User: The target is the DNA mismatch repair protein MutT from Deinococcus cellulosilyticus: MKKANGMILEQPLIQNAAGMVVINAQQQILLQQRASGLWDLPGGHLEPGESLEECAFRETLEETGLQVHAAHLLGVASGKDVYVDTPEGQRIFYVTAIYQAKAFEGELSCSSESKAVGFFPLHSLPDVISPSVKCVLQHLRENGL

The starting antibody Fv, numbered sequentially along each chain, is: VH: QVQLVQSGAEVKKPGSSVKVSCKASGYTFTDSGAHWVRQAPGQGLEWMGWIDLFYGEIQYNEKFKGRVTITADKSTSTAYMELSSLRSEDTAVYYCARNEKRHDYWGQGTTVTVSS VL: DIQMTQSPSSLSASVGDRVTITCKASQNIMHVLAWYQQKPGKAPKSLISSASYLQSGVPSRFSGSGSGTDFTLTISSLQPEDFATYFCQQDLDTPFTFGQGTKVEIK

Predicted starting complex, target first:
Amino acid sequence: MKKANGMILEQPLIQNAAGMVVINAQQQILLQQRASGLWDLPGGHLEPGESLEECAFRETLEETGLQVHAAHLLGVASGKDVYVDTPEGQRIFYVTAIYQAKAFEGELSCSSESKAVGFFPLHSLPDVISPSVKCVLQHLRENGL
Amino acid sequence: QVQLVQSGAEVKKPGSSVKVSCKASGYTFTDSGAHWVRQAPGQGLEWMGWIDLFYGEIQYNEKFKGRVTITADKSTSTAYMELSSLRSEDTAVYYCARNEKRHDYWGQGTTVTVSS
Amino acid sequence: DIQMTQSPSSLSASVGDRVTITCKASQNIMHVLAWYQQKPGKAPKSLISSASYLQSGVPSRFSGSGSGTDFTLTISSLQPEDFATYFCQQDLDTPFTFGQGTKVEIK
């Protein structure tokens, strides 16, 4: 669905996004702090011409400085309750592919996209985490991680 | 350009409530949060609570739990903070603050005076 | 709650001086610390995020360092416009507590 010269479509839009679960050898999960102060997975919007996996790799690098070399798909977050209402009154429904990194390297650095970045022990996370992180943690516990 | 404009000064009686508004322009909802911080005369800064405008998550400083309500209206880009059961020690300047990436934006402050 | 303690509470300095302000957290907050400047009658202004990341438009004479529990804000050569009160704030967990402030005054 396209916007035309600043006209806002009244129909709901669908936005594709990708996020990345990075867990280090010490069982710590990589989180980035959104501008609001909420801790979330690295991730962002799909750009034209890239796959969802490439989006997850790119956003992780841009937001945290880490280069992910391989990942597998954990799942897709979507549905009637997965949306954002814009200030212009447009409802945008999200379809977000969540990947888990198999291999990564580099040193953490915080970009202008994130307020802060860090690895957190899975049993000792910040108390202000996104619904996405909560869901991922539940999935990891159910599957023995 | 991001601008935060707060509602005007208020004089209130003990036991009443005050609702302060904070209207934003020049940014989208994607990474925005609304924080409320107050400063009593001659005192430091005190974080009251916060709402994440993307997910709708809300957190309050336990000190104010039960008396503070933070809401937002995404359609008007306006955040609100209501403090009930006012006491004289609630006399302060109330600030809203919003973050856009690494830029912190602060409202001009709203003076609330609680006196009998 | 994570308590933030600043030192000193106030200081007097001359233009050109190197000024150092410290902030100590009651528990490990990693690098999740911000520094603010506030002048009388005005809202706070963000100087530093993530302990050391200088905010856009902030002069390079300001720098931050530290991790864990001990953090430092440094002004390498104090300018007339730097006389203000400075606050640290931890952004790791709610409540996002502030230090009590450090007032920097003209000697």
């Amino acid at each position: 669905m396209k916007k035309a010269n600043g006209m806002i479509l009244e129909q709901p839009l669908i936005q594709n996004a990708a996020g990345m679960v990075v867990i280090n050898a010490q069982q710590q999960i990589l989180l980035q702090q959104r501008a609001s102060g909420l801790w979330d997975l690295p991730g962002g919007h799909l750009e034209p011409g890239e796959s969802l996996e490439e989006c997850a790799f790119r956003e992780t690098l841009e937001e945290t400085g880490l280069q992910v070399h391989a990942a597998h798909l954990l799942g897709v977050a979507s549905g009637k309750d997965v949306y954002v209402d814009t200030p212009e009154g447009q409802r945008i429904f999200y379809v977000t592919a969540i990947y888990q990194a198999k291999a990564f390297e580099g040193e953490l650095s915080c970009s202008s996209e994130s307020k802060a970045v860090g690895f957190f022990p899975l049993h000792s996370l910040p108390d202000v985490i996104s619904p996405s992180v909560k869901c991922v943690l539940q999935h990891l516990r159910e599957n023995g991680l | 350009q991001v601008q935060l404009v707060q509602s005007g000064a208020e004089v209130k009686k003990p036991g009443s409530s005050v609702k302060v508004s904070c209207k934003a322009s020049g940014y989208t909802f994607t990474d925005s949060g609304a924080h409320w911080v107050r400063q009593a005369p001659g005192q430091g800064l005190e974080w009251m609570g916060w709402i994440d405008l993307f997910y709708g998550e809300i957190q309050y400083n336990e000190k104010f739990k039960g008396r503070v309500t933070i809401t937002a209206d995404k359609s008007t880009s306006t955040a609100y903070m209501e403090l009930s059961s006012l006491r004289s020690e609630d006399t302060a300047v109330y600030y809203c603050a919003r973050n856009e990436k690494r830029h912190d934006y602060w409202g001009q402050g709203t003076t609330v005076t609680v006196s009998s | 709650d994570i308590q933030m303690t600043q030192s000193p509470s106030s200081l007097s300095a001359s233009v050109g001086d190197r000024v150092t302000i410290t902030c100590k957290a009651s528990q490990n907050i990693m690098h999740v610390l911000a520094w603010y400047q506030q002048k009388p009658g005005k809202a706070p202004k963000s100087l530093i995020s993530s302990a050391s990341y200088l905010q856009s438009g902030v002069p390079s004479r300001f720098s931050g360092s530290g991790s864990g529990t001990d953090f430092t804000l440094t002004i390498s050569s104090l300018q007339p416009e730097d006389f203000a009160t400075y606050f640290c704030q931890q952004d790791l967990d709610t409540p996002f507590t502030f230090g009590q402030g450090t007032k920097v005054e003209i000697k």

Expert: All the structures and binding outcomes discussed here come from computation, and none is an experimental measurement.

User: The first design is VH T30→I + VH D52→E. T30 has no stable contact, while D52, in CDR-H2, hydrogen-bonds to target S36 and packs against both it and L38. What happens?

Expert: It ranks better and becomes the current lead. I30 brushes target Y94, and E52 keeps only the L38 packing. VL D93 gains a hydrogen bond to the target V128 backbone. The bond to S36 seems dispensable, though neither change can be credited alone.

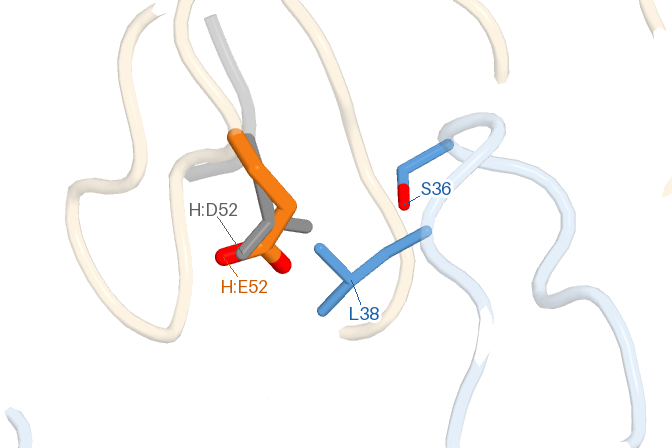
VH D52→E beside target S36 and L38, with the old side chain gray, the new one orange and the target blue. Dashes in these pictures mark polar contacts in a single prediction; a bond that most other predictions lack is treated as absent in the text.

User: What about VH Y55→W? This CDR-H2 tyrosine lies against target L38, S130 and P131 and hydrogen-bonds to D40.

Expert: The design is predicted to bind more weakly. Tryptophan keeps target P131 and reaches V84 and Y94, but gives up L38, S130 and the D40 bond. VL also loses contacts with target V128. The larger ring probably cannot sit where tyrosine does.

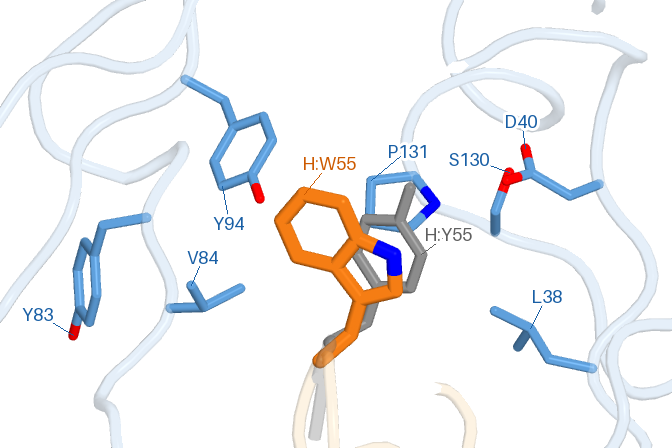
VH Y55→W among target L38, D40, V84, Y94, S130 and P131.

User: Next is VH G33→L + VH E100→D. G33, in CDR-H1, grazes target S36, and E100, in CDR-H3, grazes target A35.

Expert: This ranks far worse, and no reliable binding pose emerges. Leucine may crowd a spot that suits glycine, but the shorter acid could also be responsible.

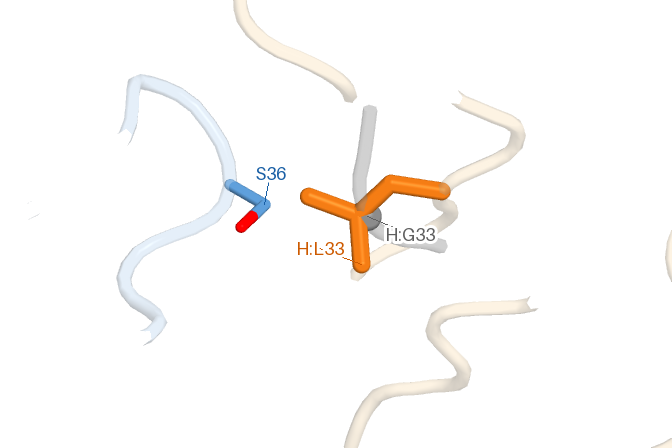
VH G33→L next to target S36.

User: And VH S32→T alone? This CDR-H1 serine only just reaches target S36.

Expert: By the score it is far inferior. Threonine touches target S36 just as lightly. Elsewhere, VL V32 takes over packing on target W39 and A116 from VL M30 and H31, and VH K101 meets target E113. These shifts do not explain so large a drop.

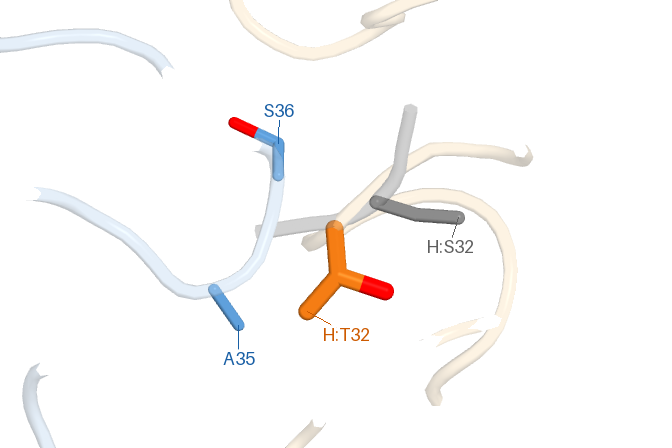
VH S32→T near target A35 and S36.

User: How does VH E57→Q + VL L92→V fare? E57, in CDR-H2, forms a salt bridge with target K134. L92, in CDR-L3, packs against target W39 and bonds to it through its own backbone.

Expert: Tighter binding is predicted, and both changes enter the current lead. Q57 trades the salt bridge for a hydrogen bond to the target I129 backbone. V92 keeps its backbone bond, while VL V32 now supplies packing on target W39. The new contacts may outweigh the lost ones, but the two effects cannot be separated.

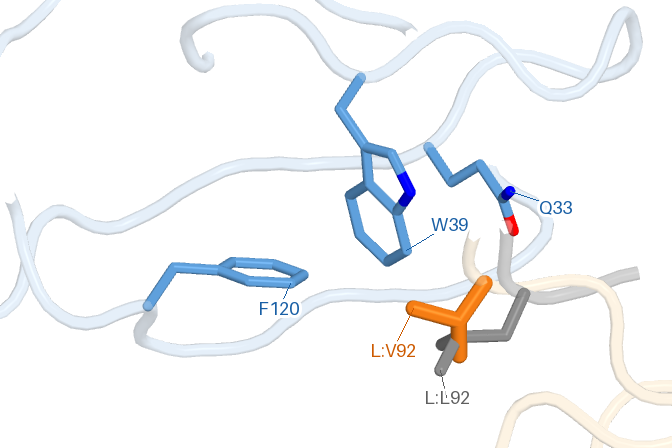
VL L92→V with target Q33, W39 and F120.

User: Consider VH Y55→Q + VL Y53→L. Y55 rests on target L38 and P131, and Y53, in CDR-L2, makes no lasting contact.

Expert: The pair ranks far worse and cannot be placed confidently on the target. Losing an aromatic ring from that nonpolar surface is the likelier cause, although the VL change is not tested separately.

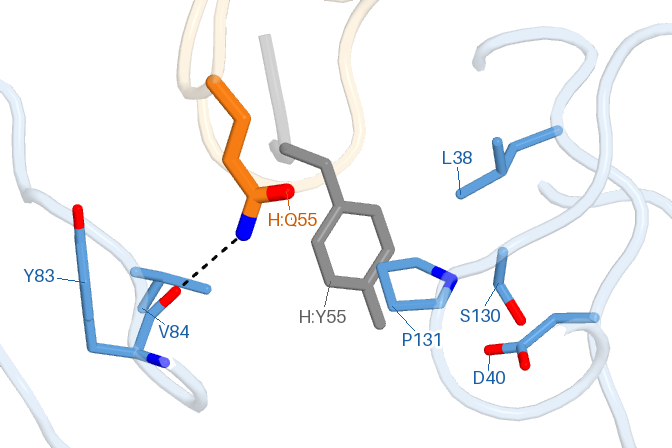
VH Y55→Q near target L38, D40, V84 and P131.

User: What does VL D93→S do? This CDR-L3 aspartate packs against target P126 and D127 and hydrogen-bonds to the D127 backbone, with the two negative charges close together.

Expert: Predicted binding is far weaker, with no dependable pose. Serine removes the like charge, but is perhaps too short to hold this target loop. Aspartate's fit appears to matter more than any repulsion.

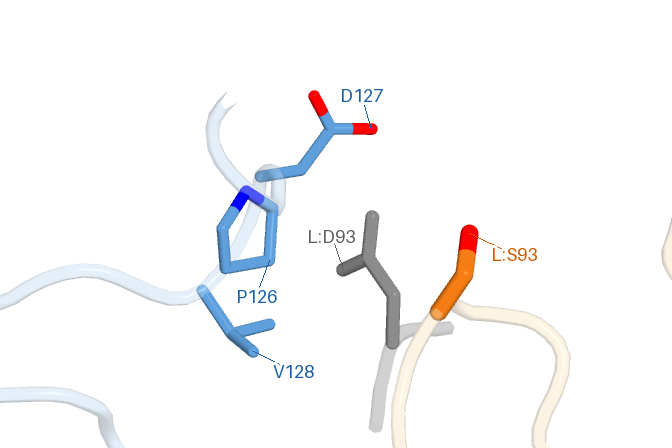
VL D93→S laid onto the earlier design's pose, beside target P126, D127 and V128.

User: Then VH N99→R + VL D93→N? N99, in CDR-H3, lightly touches target A35, S36 and K115, and D93 holds the target's P126–D127 loop.

Expert: It is far inferior by the score, and its placement is uncertain. Arginine may be too bulky here, or repelled by target K115. Asparagine could contribute too, despite having nearly the shape of aspartate.

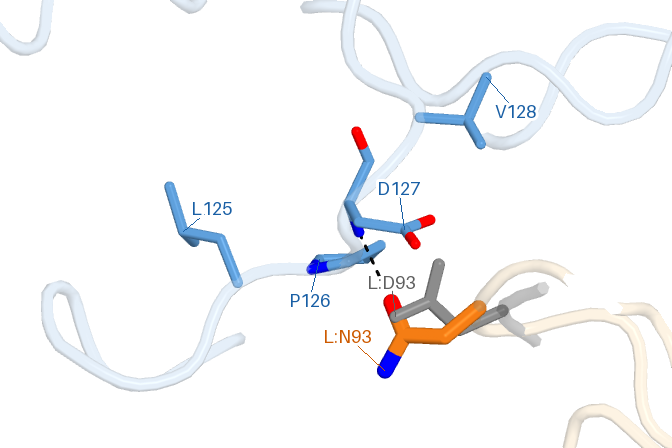
VL D93→N beside target L125, P126, D127 and V128.

User: Take VH D31→F + VL S50→D. D31, in CDR-H1, packs against target R34 and forms a salt bridge with it. S50, in CDR-L2, hydrogen-bonds to the target K115 backbone.

Expert: The design ranks far worse, without a trustworthy pose. Phenylalanine cannot make the salt bridge, and aspartate cannot donate a hydrogen bond as serine can. Either might account for the result.

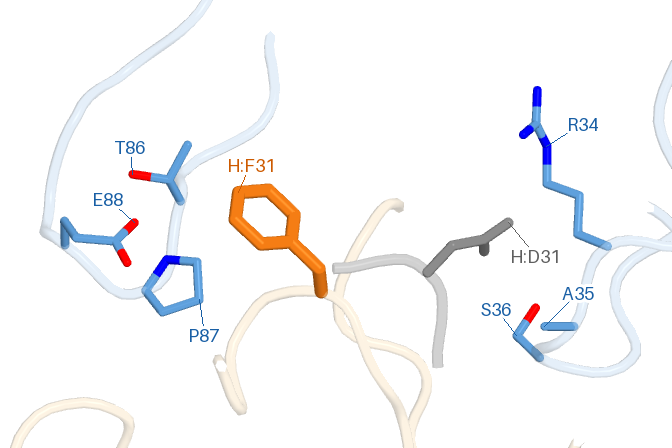
VH D31→F laid onto the earlier design's pose, near target R34, A35, S36 and P87.

User: What of VH T28→L + VH Q57→I + VL D93→N? T28, in CDR-H1, sits against target P87. Q57 bonds to the target I129 backbone, and D93 to that of D127.

Expert: Binding is expected to be weaker. L28 leaves target P87, I57 only skims L38, V128 and I129, and VH D31 loses its salt bridge to target R34. N93 keeps the backbone bond, and VL T94 adds bonds to target D127. Asparagine can therefore support a pose, and the cost may lie in the lost VH contacts.

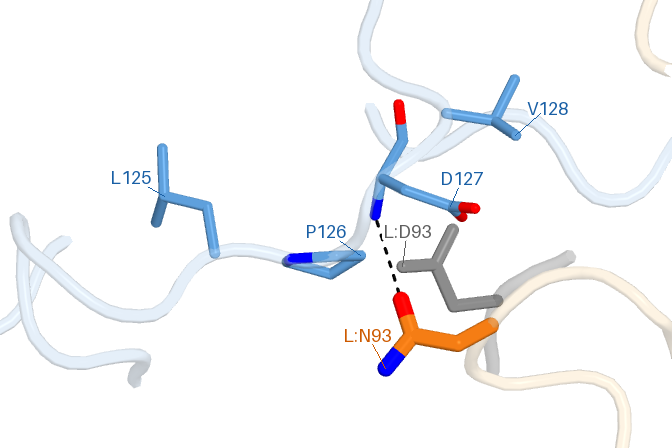
VL D93→N with the target loop from L125 to V128.

User: How about VH G33→M + VL D91→E? G33 is in faint contact with target S36. D91, in CDR-L3, makes a salt bridge with target K115 and uses its backbone to bond to target Q33.

Expert: Much weaker binding is predicted, and no convincing pose is found. Both larger replacements for G33 accompany a steep drop, which suggests limited room, but neither is isolated. Glutamate keeps the charge yet may be too long for the K115 pairing.

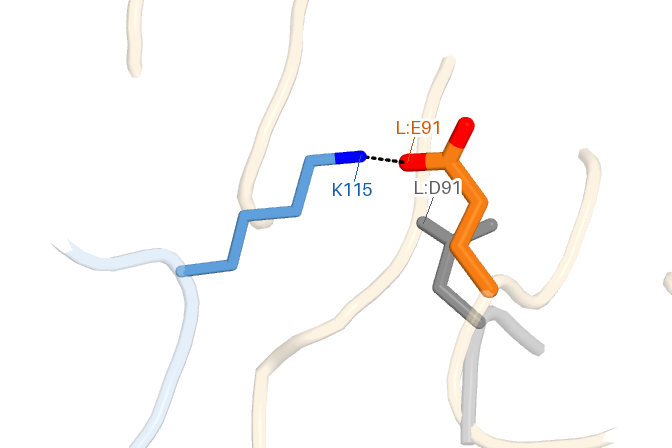
VL D91→E beside target K115.

User: And VH E52→Q + VH Y55→H? Both original residues pack against target L38, and Y55 also covers target P131.

Expert: That design is far inferior by the score, with its pose unresolved. Histidine is smaller and more polar than tyrosine and may cover this patch poorly. Neutralizing E52 could also matter.

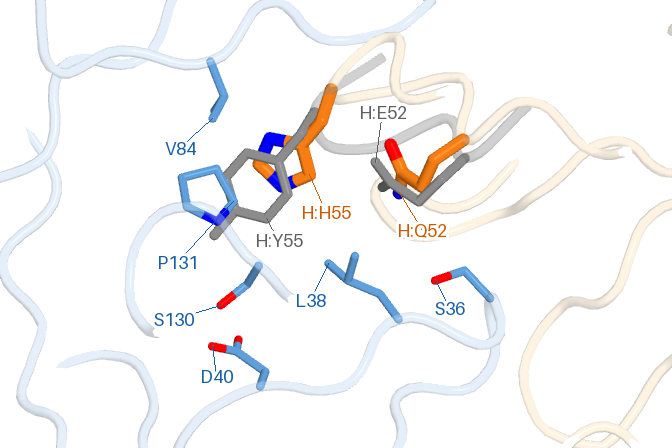
VH Y55→H + VH E52→Q near target S36, L38, D40 and P131.

User: What happens with VH K101→I? This CDR-H3 lysine makes only glancing contact with target A35, S112, E113 and K115.

Expert: It is predicted to bind more tightly and becomes the current lead. Isoleucine packs against target A35, E113, S114 and K115. This single change earns the credit, probably because a compact, branched side chain settles against the surface better than a flexible, charged one.

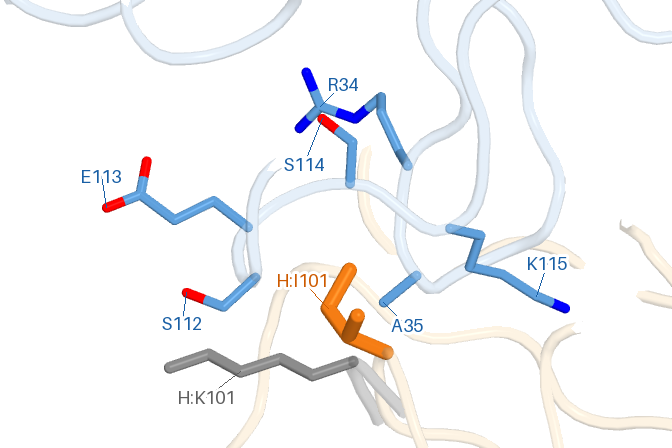
VH K101→I among target A35, S112, E113, S114 and K115.

User: Now VH D31→Y + VL M30→V + VL D93→Y. D31 pairs with target R34, and M30, in CDR-L1, lies against target W39 and F120. D93 currently bonds to the backbones of target D127 and V128.

Expert: The combination ranks worse. Y31 merely brushes target S36, V30 keeps only F120, and Y93 bonds to target S124 instead. VL D91 also loses its bond to target Q33. A few contacts form elsewhere, but they seem not to make up for these losses.

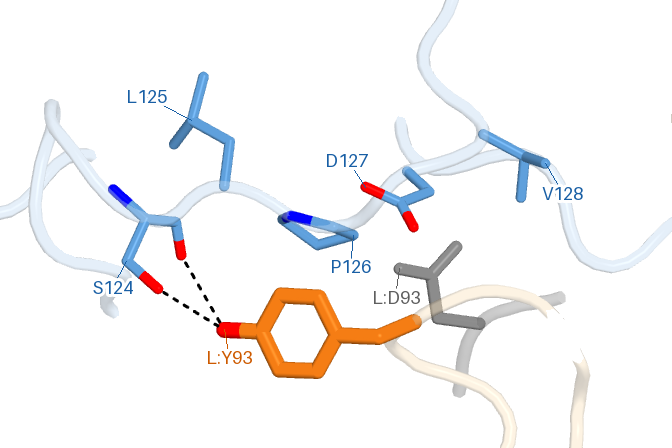
VL D93→Y near target S124, P126, D127 and V128.

User: What about VH I30→Q + VL M30→S + VL S50→G? I30 grazes target D85 and T86, M30 packs against target W39 and F120, and S50 now hardly reaches target K115.

Expert: The prediction is for much weaker binding, with no credible pose. Serine plausibly offers too little nonpolar surface for the two aromatic rings, though the other changes may share the blame.

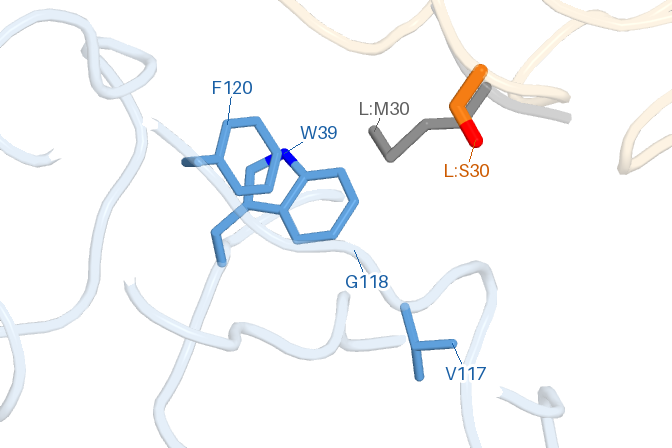
VL M30→S laid onto the earlier design's pose, near target W39, V117, G118 and F120.

User: And VH F54→L + VH N99→T + VL M30→I? F54, in CDR-H2, packs against target R34 and V84. N99 skims target A35, S36 and K115, and M30 rests on target W39 and F120.

Expert: This is superior by the score and becomes the current lead. L54 keeps both partners, T99 hydrogen-bonds to the target A35 backbone, and VL I30 retains target W39 but not F120. VL H31 gains a bond to the target K115 backbone. The added hydrogen bonds may help, but no change is isolated.

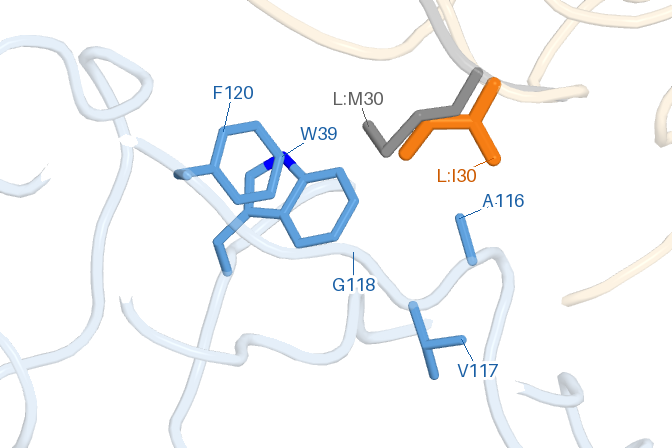
VL M30→I with target W39, A116, V117 and F120.

User: Which design is best overall?

Expert: The current lead, which ranks far better than the start and has a confidently predicted interface. It carries VH T30→I + D52→E + F54→L + E57→Q + N99→T + K101→I and VL M30→I + L92→V.

Its sequence is: VH: QVQLVQSGAEVKKPGSSVKVSCKASGYTFIDSGAHWVRQAPGQGLEWMGWIELLYGQIQYNEKFKGRVTITADKSTSTAYMELSSLRSEDTAVYYCARTEIRHDYWGQGTTVTVSS VL: DIQMTQSPSSLSASVGDRVTITCKASQNIIHVLAWYQQKPGKAPKSLISSASYLQSGVPSRFSGSGSGTDFTLTISSLQPEDFATYFCQQDVDTPFTFGQGTKVEIK

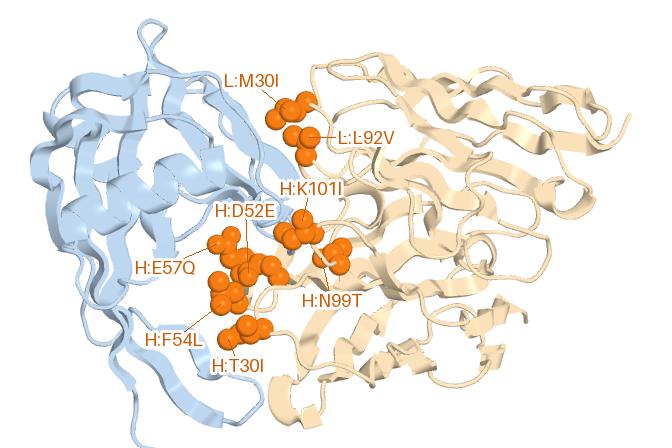
The final complex, with the target pale blue, the binder pale orange and side chains that differ from the start as orange spheres.

User: So what does this target want from a binder?

Expert: The predictions favor isoleucine at VH 101 against target A35 and E113–K115, tyrosine at VH 55 over target L38 and P131, aspartate at VL 93 beside target D127, and serine at VH 32. Each has support from a single change.

With less certainty, they favor aspartates at VH 31 and VL 91 for target R34 and K115, and medium-sized nonpolar residues at VH 54 and VL 30 for target V84 and W39. Neutral polar side chains at VH 57 and 99 reach the target backbone, as do the untested VH W50 and R102.

The changes to avoid are tryptophan at VH 55, threonine at VH 32 and serine at VL 93. Combined changes also argue against bulk at VH 33, arginine at VH 99, smaller polar residues at VH 55 or VL 30, and giving up the salt bridge to target R34.